The target is 8-oxo-dGTP diphosphatase from Nocardiopsaceae: MAEHPADDPADDHTGCLVLITDRRGRVLLQLRDDIPGICWPGHWVLPGGRREPGETWAQTAIREVFEETGIRLASVERAEVEPHASERVPPPVFRASFDGDEADLVLGEGQELRFVHPDGDLPEPIPPHIRHYIARRTASAEA

The starting design is a 76-residue helical minibinder: QSLLQQLYNTMPKKMRKLYFKFMRAYVKGTKKEKDKISKEEVKEFRKLLEKNVKEKGIPPEMPKELFEMIDEYLKQ

In silico complex, binder last:
């Protein structure tokens, strides 16, 4: 979900991103499949995805997180975070809390799910915009 | 963007899920990945791809490589 064309009123090229934080302050990352034709193959990204017809972005975030990770979010909050300089059309970014057990995650897509300490050694490779959002996981929304 | 990436971006969700399953089976070639998608599902993916290409007026060079991968896979 890296690239996007500018301008689309239906948001059909952009996917949402979800910053899921556990009680230890770790952020959930997903290692994308390393196959041709998708964006950021083999990179660590945030869960998320494209909106389906008739969905709000919040509904998309909740559905995609469940499909990709097995986590059932009751709600998500829109993060008002500055986009990365490389992003022509910024993605909707959401925040959510995970209070469950990491052992109960279900890998629904990609190669691996991992909660990481955002201020520690992050796994590589990570796209610049994902690194940007991890760093700003608490910025401006509610300090 | 590659032609394959441009084609992928035209796919609805059902097709994208089959694309992932097929491409993992094709690229990795392991029994584990091949067991996740039946040849009937690959044939269905091919039909959906044909329909998508026709309905969206996609130039024939864009899906050419993917059709070749599918046809090669189905011969195995």
């Amino acid at each position: 979900m890296a690239e996007h064309p500018a301008d689309d009123p239906a948001d059909d090229h952009t996917g949402c991103l979800v910053l899921i934080t556990d009680r230890r302050g770790r952020v959930l990352l997903q290692l994308r499949d390393d196959i041709p034709g998708i964006c950021w193959p083999g990179h660590w990204v945030l869960p998320g995805g494209r909106r389906e017809p008739g969905e709000t972005w919040a509904q998309t975030a909740i559905r995609e997180v469940f499909e990709e990770t097995g986590i059932r979010l009751a709600s998500v909050e829109r993060a008002e975070v500055e986009p990365h300089a490389s992003e022509r059309v910024p993605p909707p970014v959401f925040r959510a809390s995970f209070d469950g057990d990491e052992a109960d995650l279900v890998l629904g897509e990609g190669q691996e799910l991992r909660f990481v300490h955002p201020d520690g050694d992050l796994p590589e490779p990570i796209p610049p915009h994902i690194r940007h959002y991890i760093a700003r996981r608490t910025a401006s929304a509610e300090a | 963007q590659s032609l394959l990436q441009q084609l992928y971006n035209t796919m609805p969700k059902k097709m994208r899920k089959l694309y992932f399953k097929f491409m993992r089976a094709y690229v990795k070639g392991t029994k584990k990945e091949k067991d996740k998608i039946s040849k009937e599902e690959v044939k269905e993916f091919r039909k959906l791809l044909e329909k998508n290409v026709k309905e969206k007026g996609i130039p024939p060079e864009m899906p050419k490589e993917l059709f070749e991968m599918i046809d090669e896979y189905l011969k195995q």

The site combines a target loop, where D33 and D34 lead into the nonpolar I35, P36, G37 and I38, with a charged patch around R50, E52, R63 and E67. Every structure and outcome here is computed, not measured in a laboratory. Swaps are always in the binder, and each variant is built on and compared with the best design so far.

What would you expect L4K to do to binding strength, if anything? It is predicted to weaken it greatly, and is dropped. Binder L4 rests against target P36 and G37, whereas the lysine variant cannot be placed reliably on the target. This nonpolar stretch probably offers a charge little compensation for leaving water.

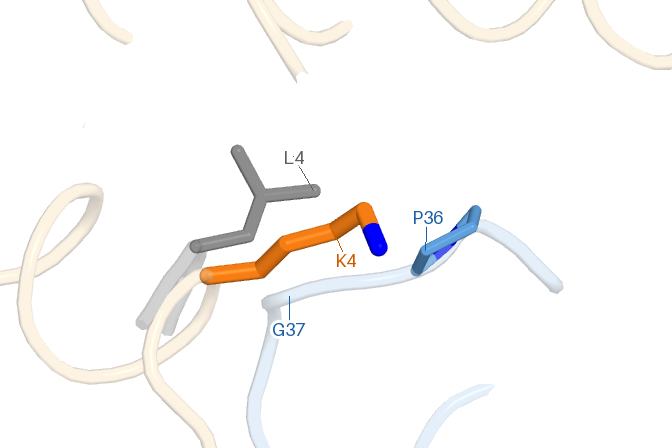
L4K is shown by target P36 and G37, with the old side chain gray, the new one orange and target residues blue. Each close-up shows one of several predicted models, with close polar atoms joined by dashes; only those that persist from model to model count as bonds in the text.

Is the predicted effect of M11L with I58L on affinity positive, negative or null? Positive, and both swaps are carried forward. Neither loop position keeps contact with the target before or after, and binder Y8 loses its contact with target G37. The contacts do not explain the gain, and neither swap can be credited alone.

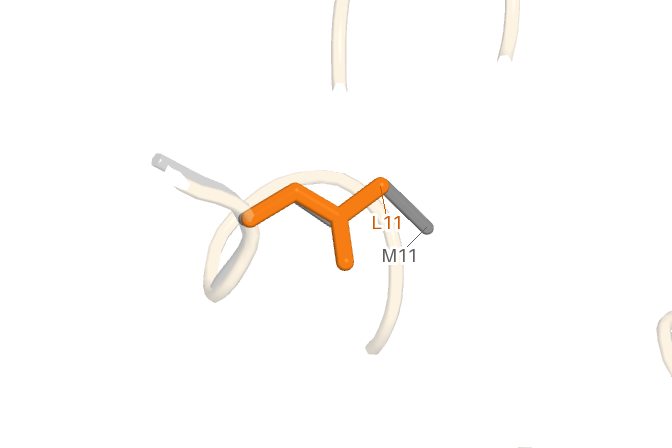
M11L is shown, with no target residue near enough to draw.

True or false: N9W with Y19M would favor binding. False; the pair is predicted to disfavor it strongly, and is discarded. Binder N9 touches target H13 and hydrogen-bonds to R50, while binder Y19 lies against target I35 and hydrogen-bonds to the P36 backbone. The variant has no dependable bound arrangement. Tryptophan's bulk or the loss of tyrosine's hydroxyl could be responsible.

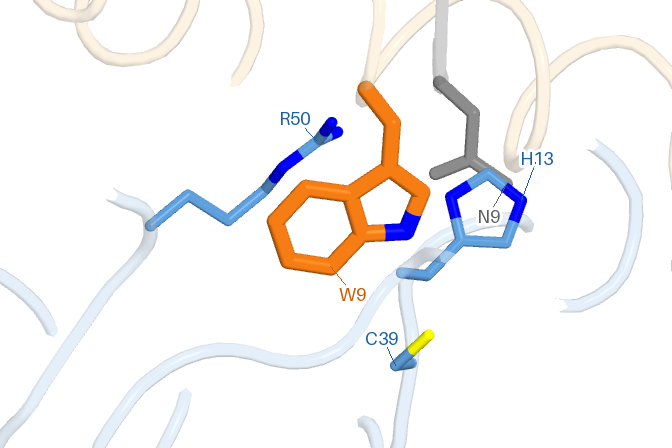
N9W is shown with target H13, C39 and R50.

How would you expect V27K with E33Y to change binding? The prediction is much weaker binding, so neither stays. In the second helix, binder V27 sits against target P36, while lysine only grazes D34 and P36. Binder position 33, in the third helix, has no lasting target contact either way. Poorer nonpolar packing is plausible, though E33Y may contribute.

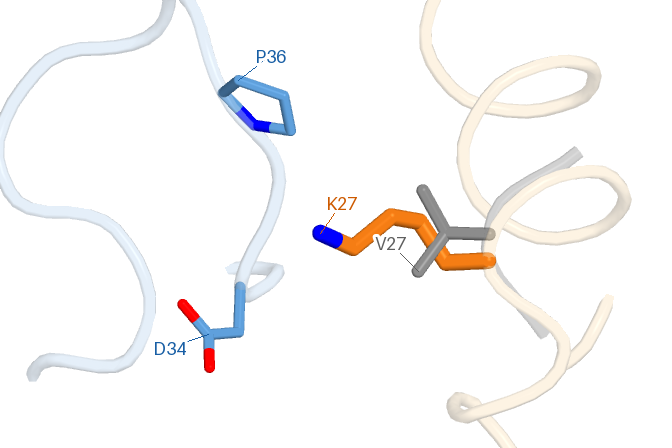
V27K is shown with target D34 and P36.

Is the effect of L4E on affinity positive, negative or null? Strongly negative in the prediction, so leucine stays. Its packing against target P36 and G37 gives way to an uncertain placement of the whole binder. Since both charges fare badly here, the sign of the charge is probably not the issue.

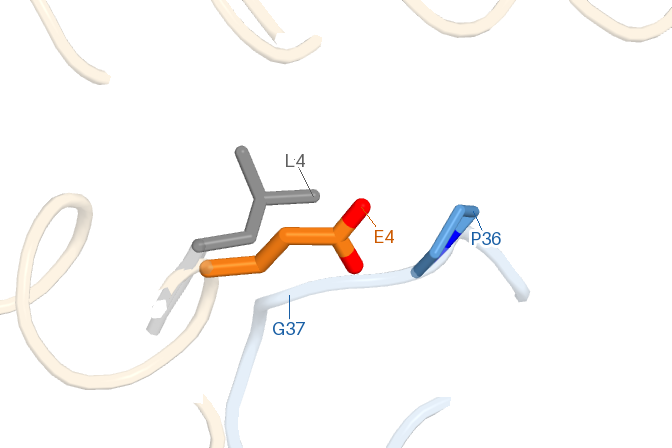
L4E is shown with target P36 and G37.

True or false: L4Q would favor binding. False; modelled binding is far weaker, and the swap is dropped. Glutamine only brushes target P36 and G37, where leucine packs. Even a neutral polar side chain is a poor substitute, suggesting that this position depends on leucine's hydrophobicity or shape.

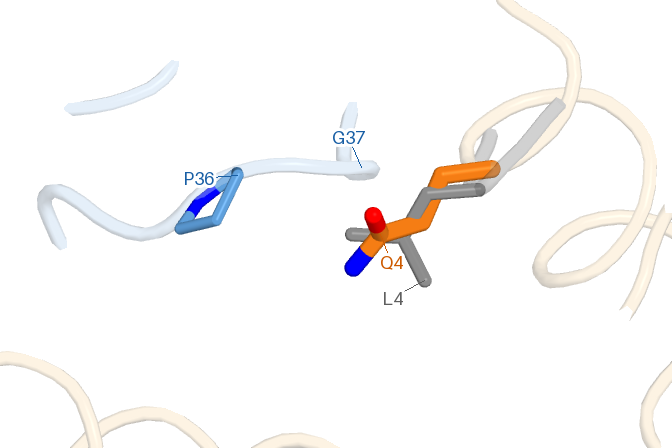
L4Q is shown with target P36 and G37.

What should K13Y with F20R do to binding strength? They are predicted to weaken it, and are set aside. Binder K13 forms salt bridges with target E64 and E67, whereas tyrosine lies against R50 and E52. At binder position 20, arginine keeps contact with target I35 and I38, leaves D33 and pairs with E109. The binder also shifts, rearranging other contacts. The lost lysine bridges may outweigh the gains, but neither swap is isolated.

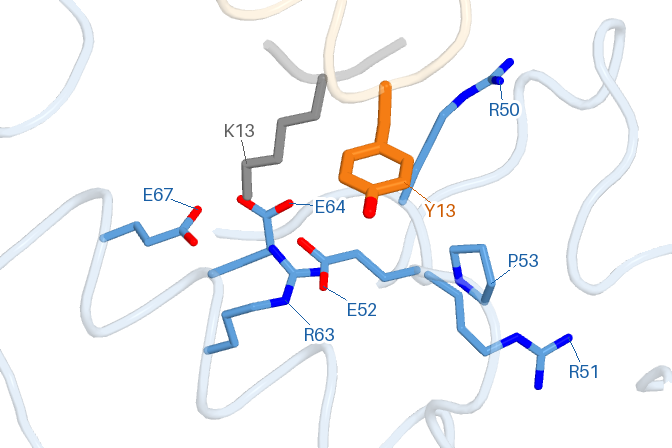
K13Y is shown with target residues including R50, E52, R63, E64 and E67.

Is the computed effect of K14E with V27K on affinity positive, negative or null? Negative, so neither is kept. Binder position 14, in the second helix, holds no regular target contact, and K27 here lies against target P36 as valine does. The contacts leave the decline unexplained. Both variants containing V27K lose ground, hinting that charge suits this spot poorly, but each carries another swap.

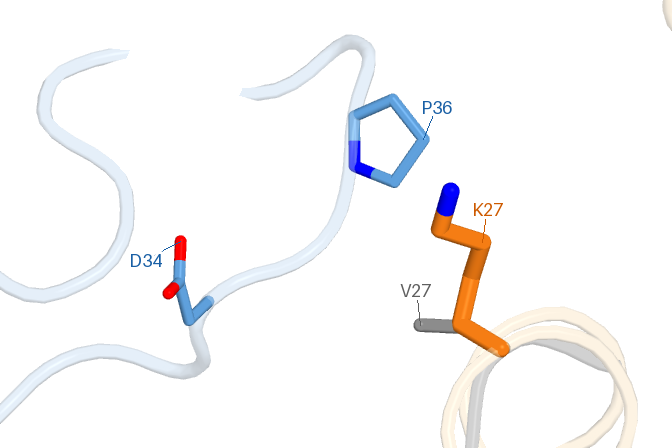
V27K is shown beside target D34 and P36.

True or false: Y19E would favor binding. False; it is expected to disfavor it greatly, and tyrosine stays. Binder Y19 meets target I35 and hydrogen-bonds to the P36 backbone, while the glutamate variant finds no reliable placement. Proline's backbone offers only a hydrogen-bond acceptor, so a charged glutamate probably supplies neither the donor nor the nonpolar surface needed.

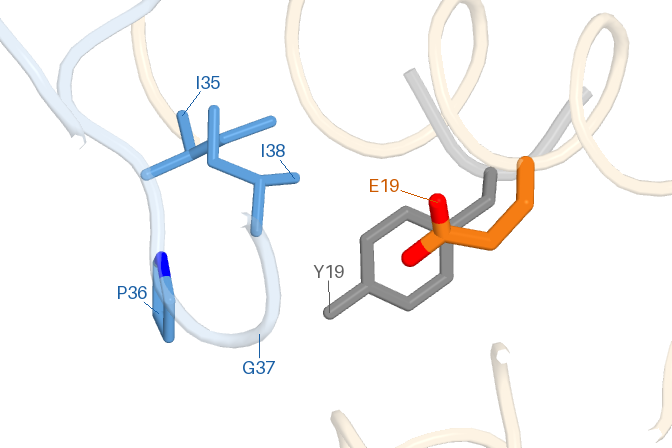
Y19E is shown with target I35, P36, G37 and I38.

What would you expect from R16Y with V27I? Predicted binding weakens sharply, and both are dropped. Binder R16 forms a salt bridge with target E52, despite lying near the like-charged R50. Tyrosine instead touches and hydrogen-bonds to R50, while binder I27 preserves the contact with target P36. Elsewhere, binder K13 loses target E67 and binder L4 loses target G37. The lost salt bridges are a plausible cause, though V27I is not cleared.

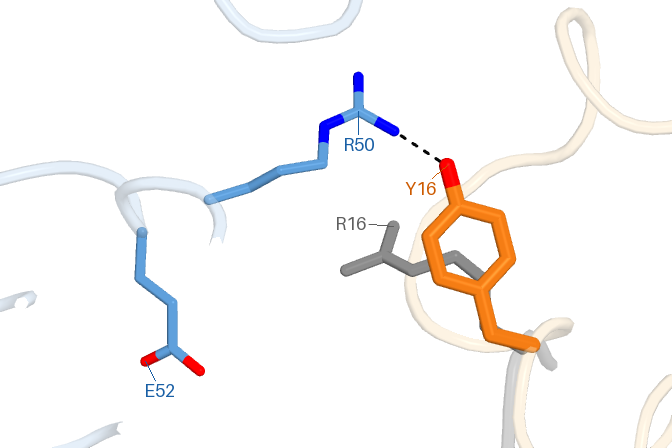
R16Y is shown with target R50 and E52.

Is the effect of I70L on affinity positive, negative or null? Roughly null as modelled, so it is not adopted. Neither side chain at this fifth-helix position engages the target consistently. Binder Y8 regains target G37 without evident benefit.

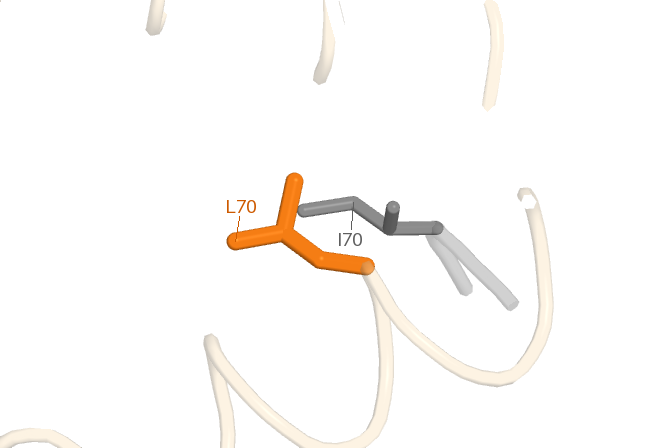
I70L is shown, with no target residue near enough to draw.

True or false: N9S with K13W would favor binding. False; computed binding is much weaker, and the pair is discarded. Binder N9 hydrogen-bonds to target R50, and binder K13 pairs with target E64 and E67, but neither replacement maintains any target contact. Binder L4 also loses target G37. Serine may be too short, and tryptophan lacks the charge, though their shares cannot be separated.

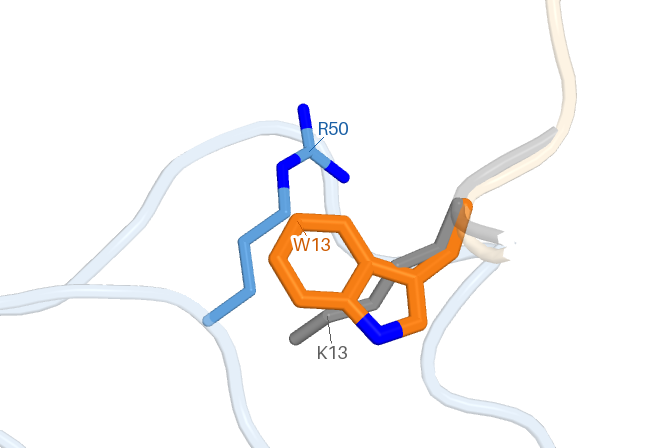
K13W is shown by target R50, with the old binder overlaid on the new pose.

What would you expect Q5E to do to binding, if anything? Next to nothing is predicted, and glutamine stays. Both side chains rest against target G37 from the first helix. Their similar shapes may explain why a charge is tolerated here, unlike at neighboring binder position 4.

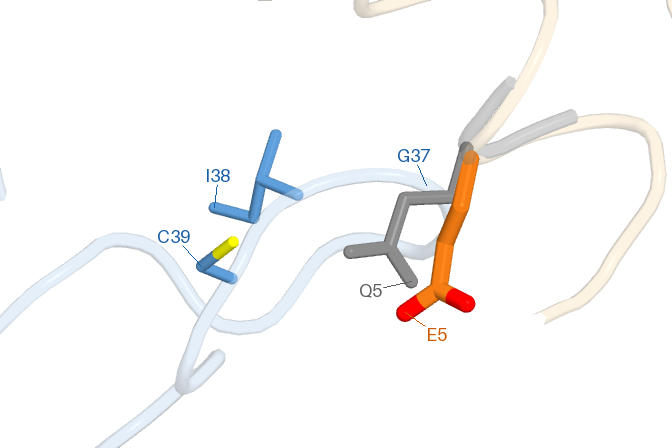
Q5E is shown with target G37, I38 and C39.

Is the predicted effect of F20I on affinity positive, negative or null? Positive, and the swap is carried forward. In the second helix, binder F20 contacts target D33, I35 and I38, while isoleucine keeps only I35. Binder L4 also loses target G37. A smaller hydrophobic side chain may fit the loop more comfortably, but the contacts alone do not account for the gain.

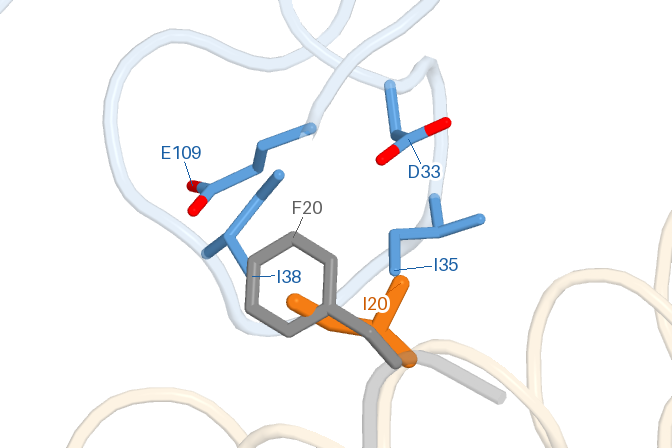
F20I is shown with target D33, I35, I38 and E109.

True or false: T10S with N52H would favor binding. False; predicted binding is about the same, so neither is adopted. These positions, in the first and fourth helices, make no sustained target contact before or after. Binder L4 recovers target G37, apparently to little effect.

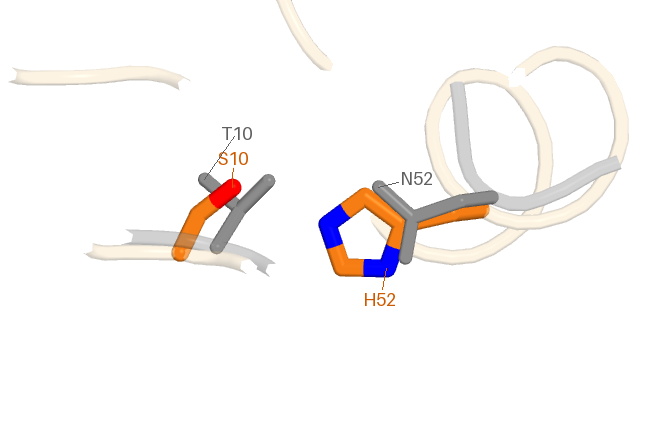
T10S and N52H are shown, with no target residue near enough to draw.

What would you expect I70L to do now that the binder carries I20? Again, essentially nothing is predicted, and I70 stays. The position still has no consistent target contact with either side chain, which fits a neutral result.

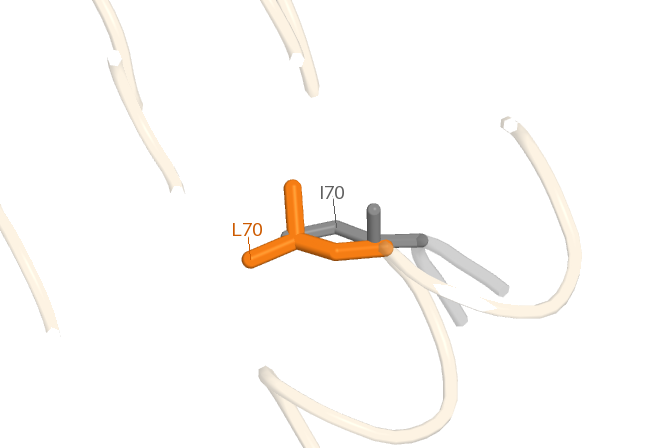
I70L is shown without target residues, none being close enough.

The best design overall carries M11L, F20I and I58L, and has a confidently modelled interface with far better predicted binding than the start: QSLLQQLYNTLPKKMRKLYIKFMRAYVKGTKKEKDKISKEEVKEFRKLLEKNVKEKGLPPEMPKELFEMIDEYLKQ

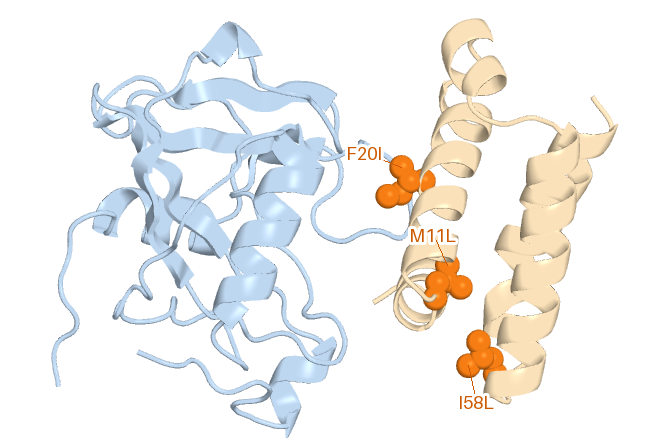
The final complex is shown with the target pale blue, the binder pale orange and side chains changed from the start as orange spheres.

The predictions favor a binder whose first two helices cover the target's I35 to I38 stretch with largely nonpolar side chains. The clearest preferences are leucine at binder position 4, tyrosine over glutamate at 19, where it hydrogen-bonds to the target's P36 backbone, and isoleucine over phenylalanine at 20. Binder Y8, M23 and V27 complete this surface, and binder R24 pairs with target D33, though none is tested alone.

At the charged patch, the predictions favor keeping binder N9 as a hydrogen-bond partner for target R50, a positive K13 facing target E52, E64 and E67, and arginine at binder position 16. That evidence comes from paired swaps, as does the benefit of leucines at binder positions 11 and 58. The changes to avoid are charged or polar side chains at position 4, an acid at 19, and probably lysine at 27 or aromatic replacements for the charges at 13 and 16.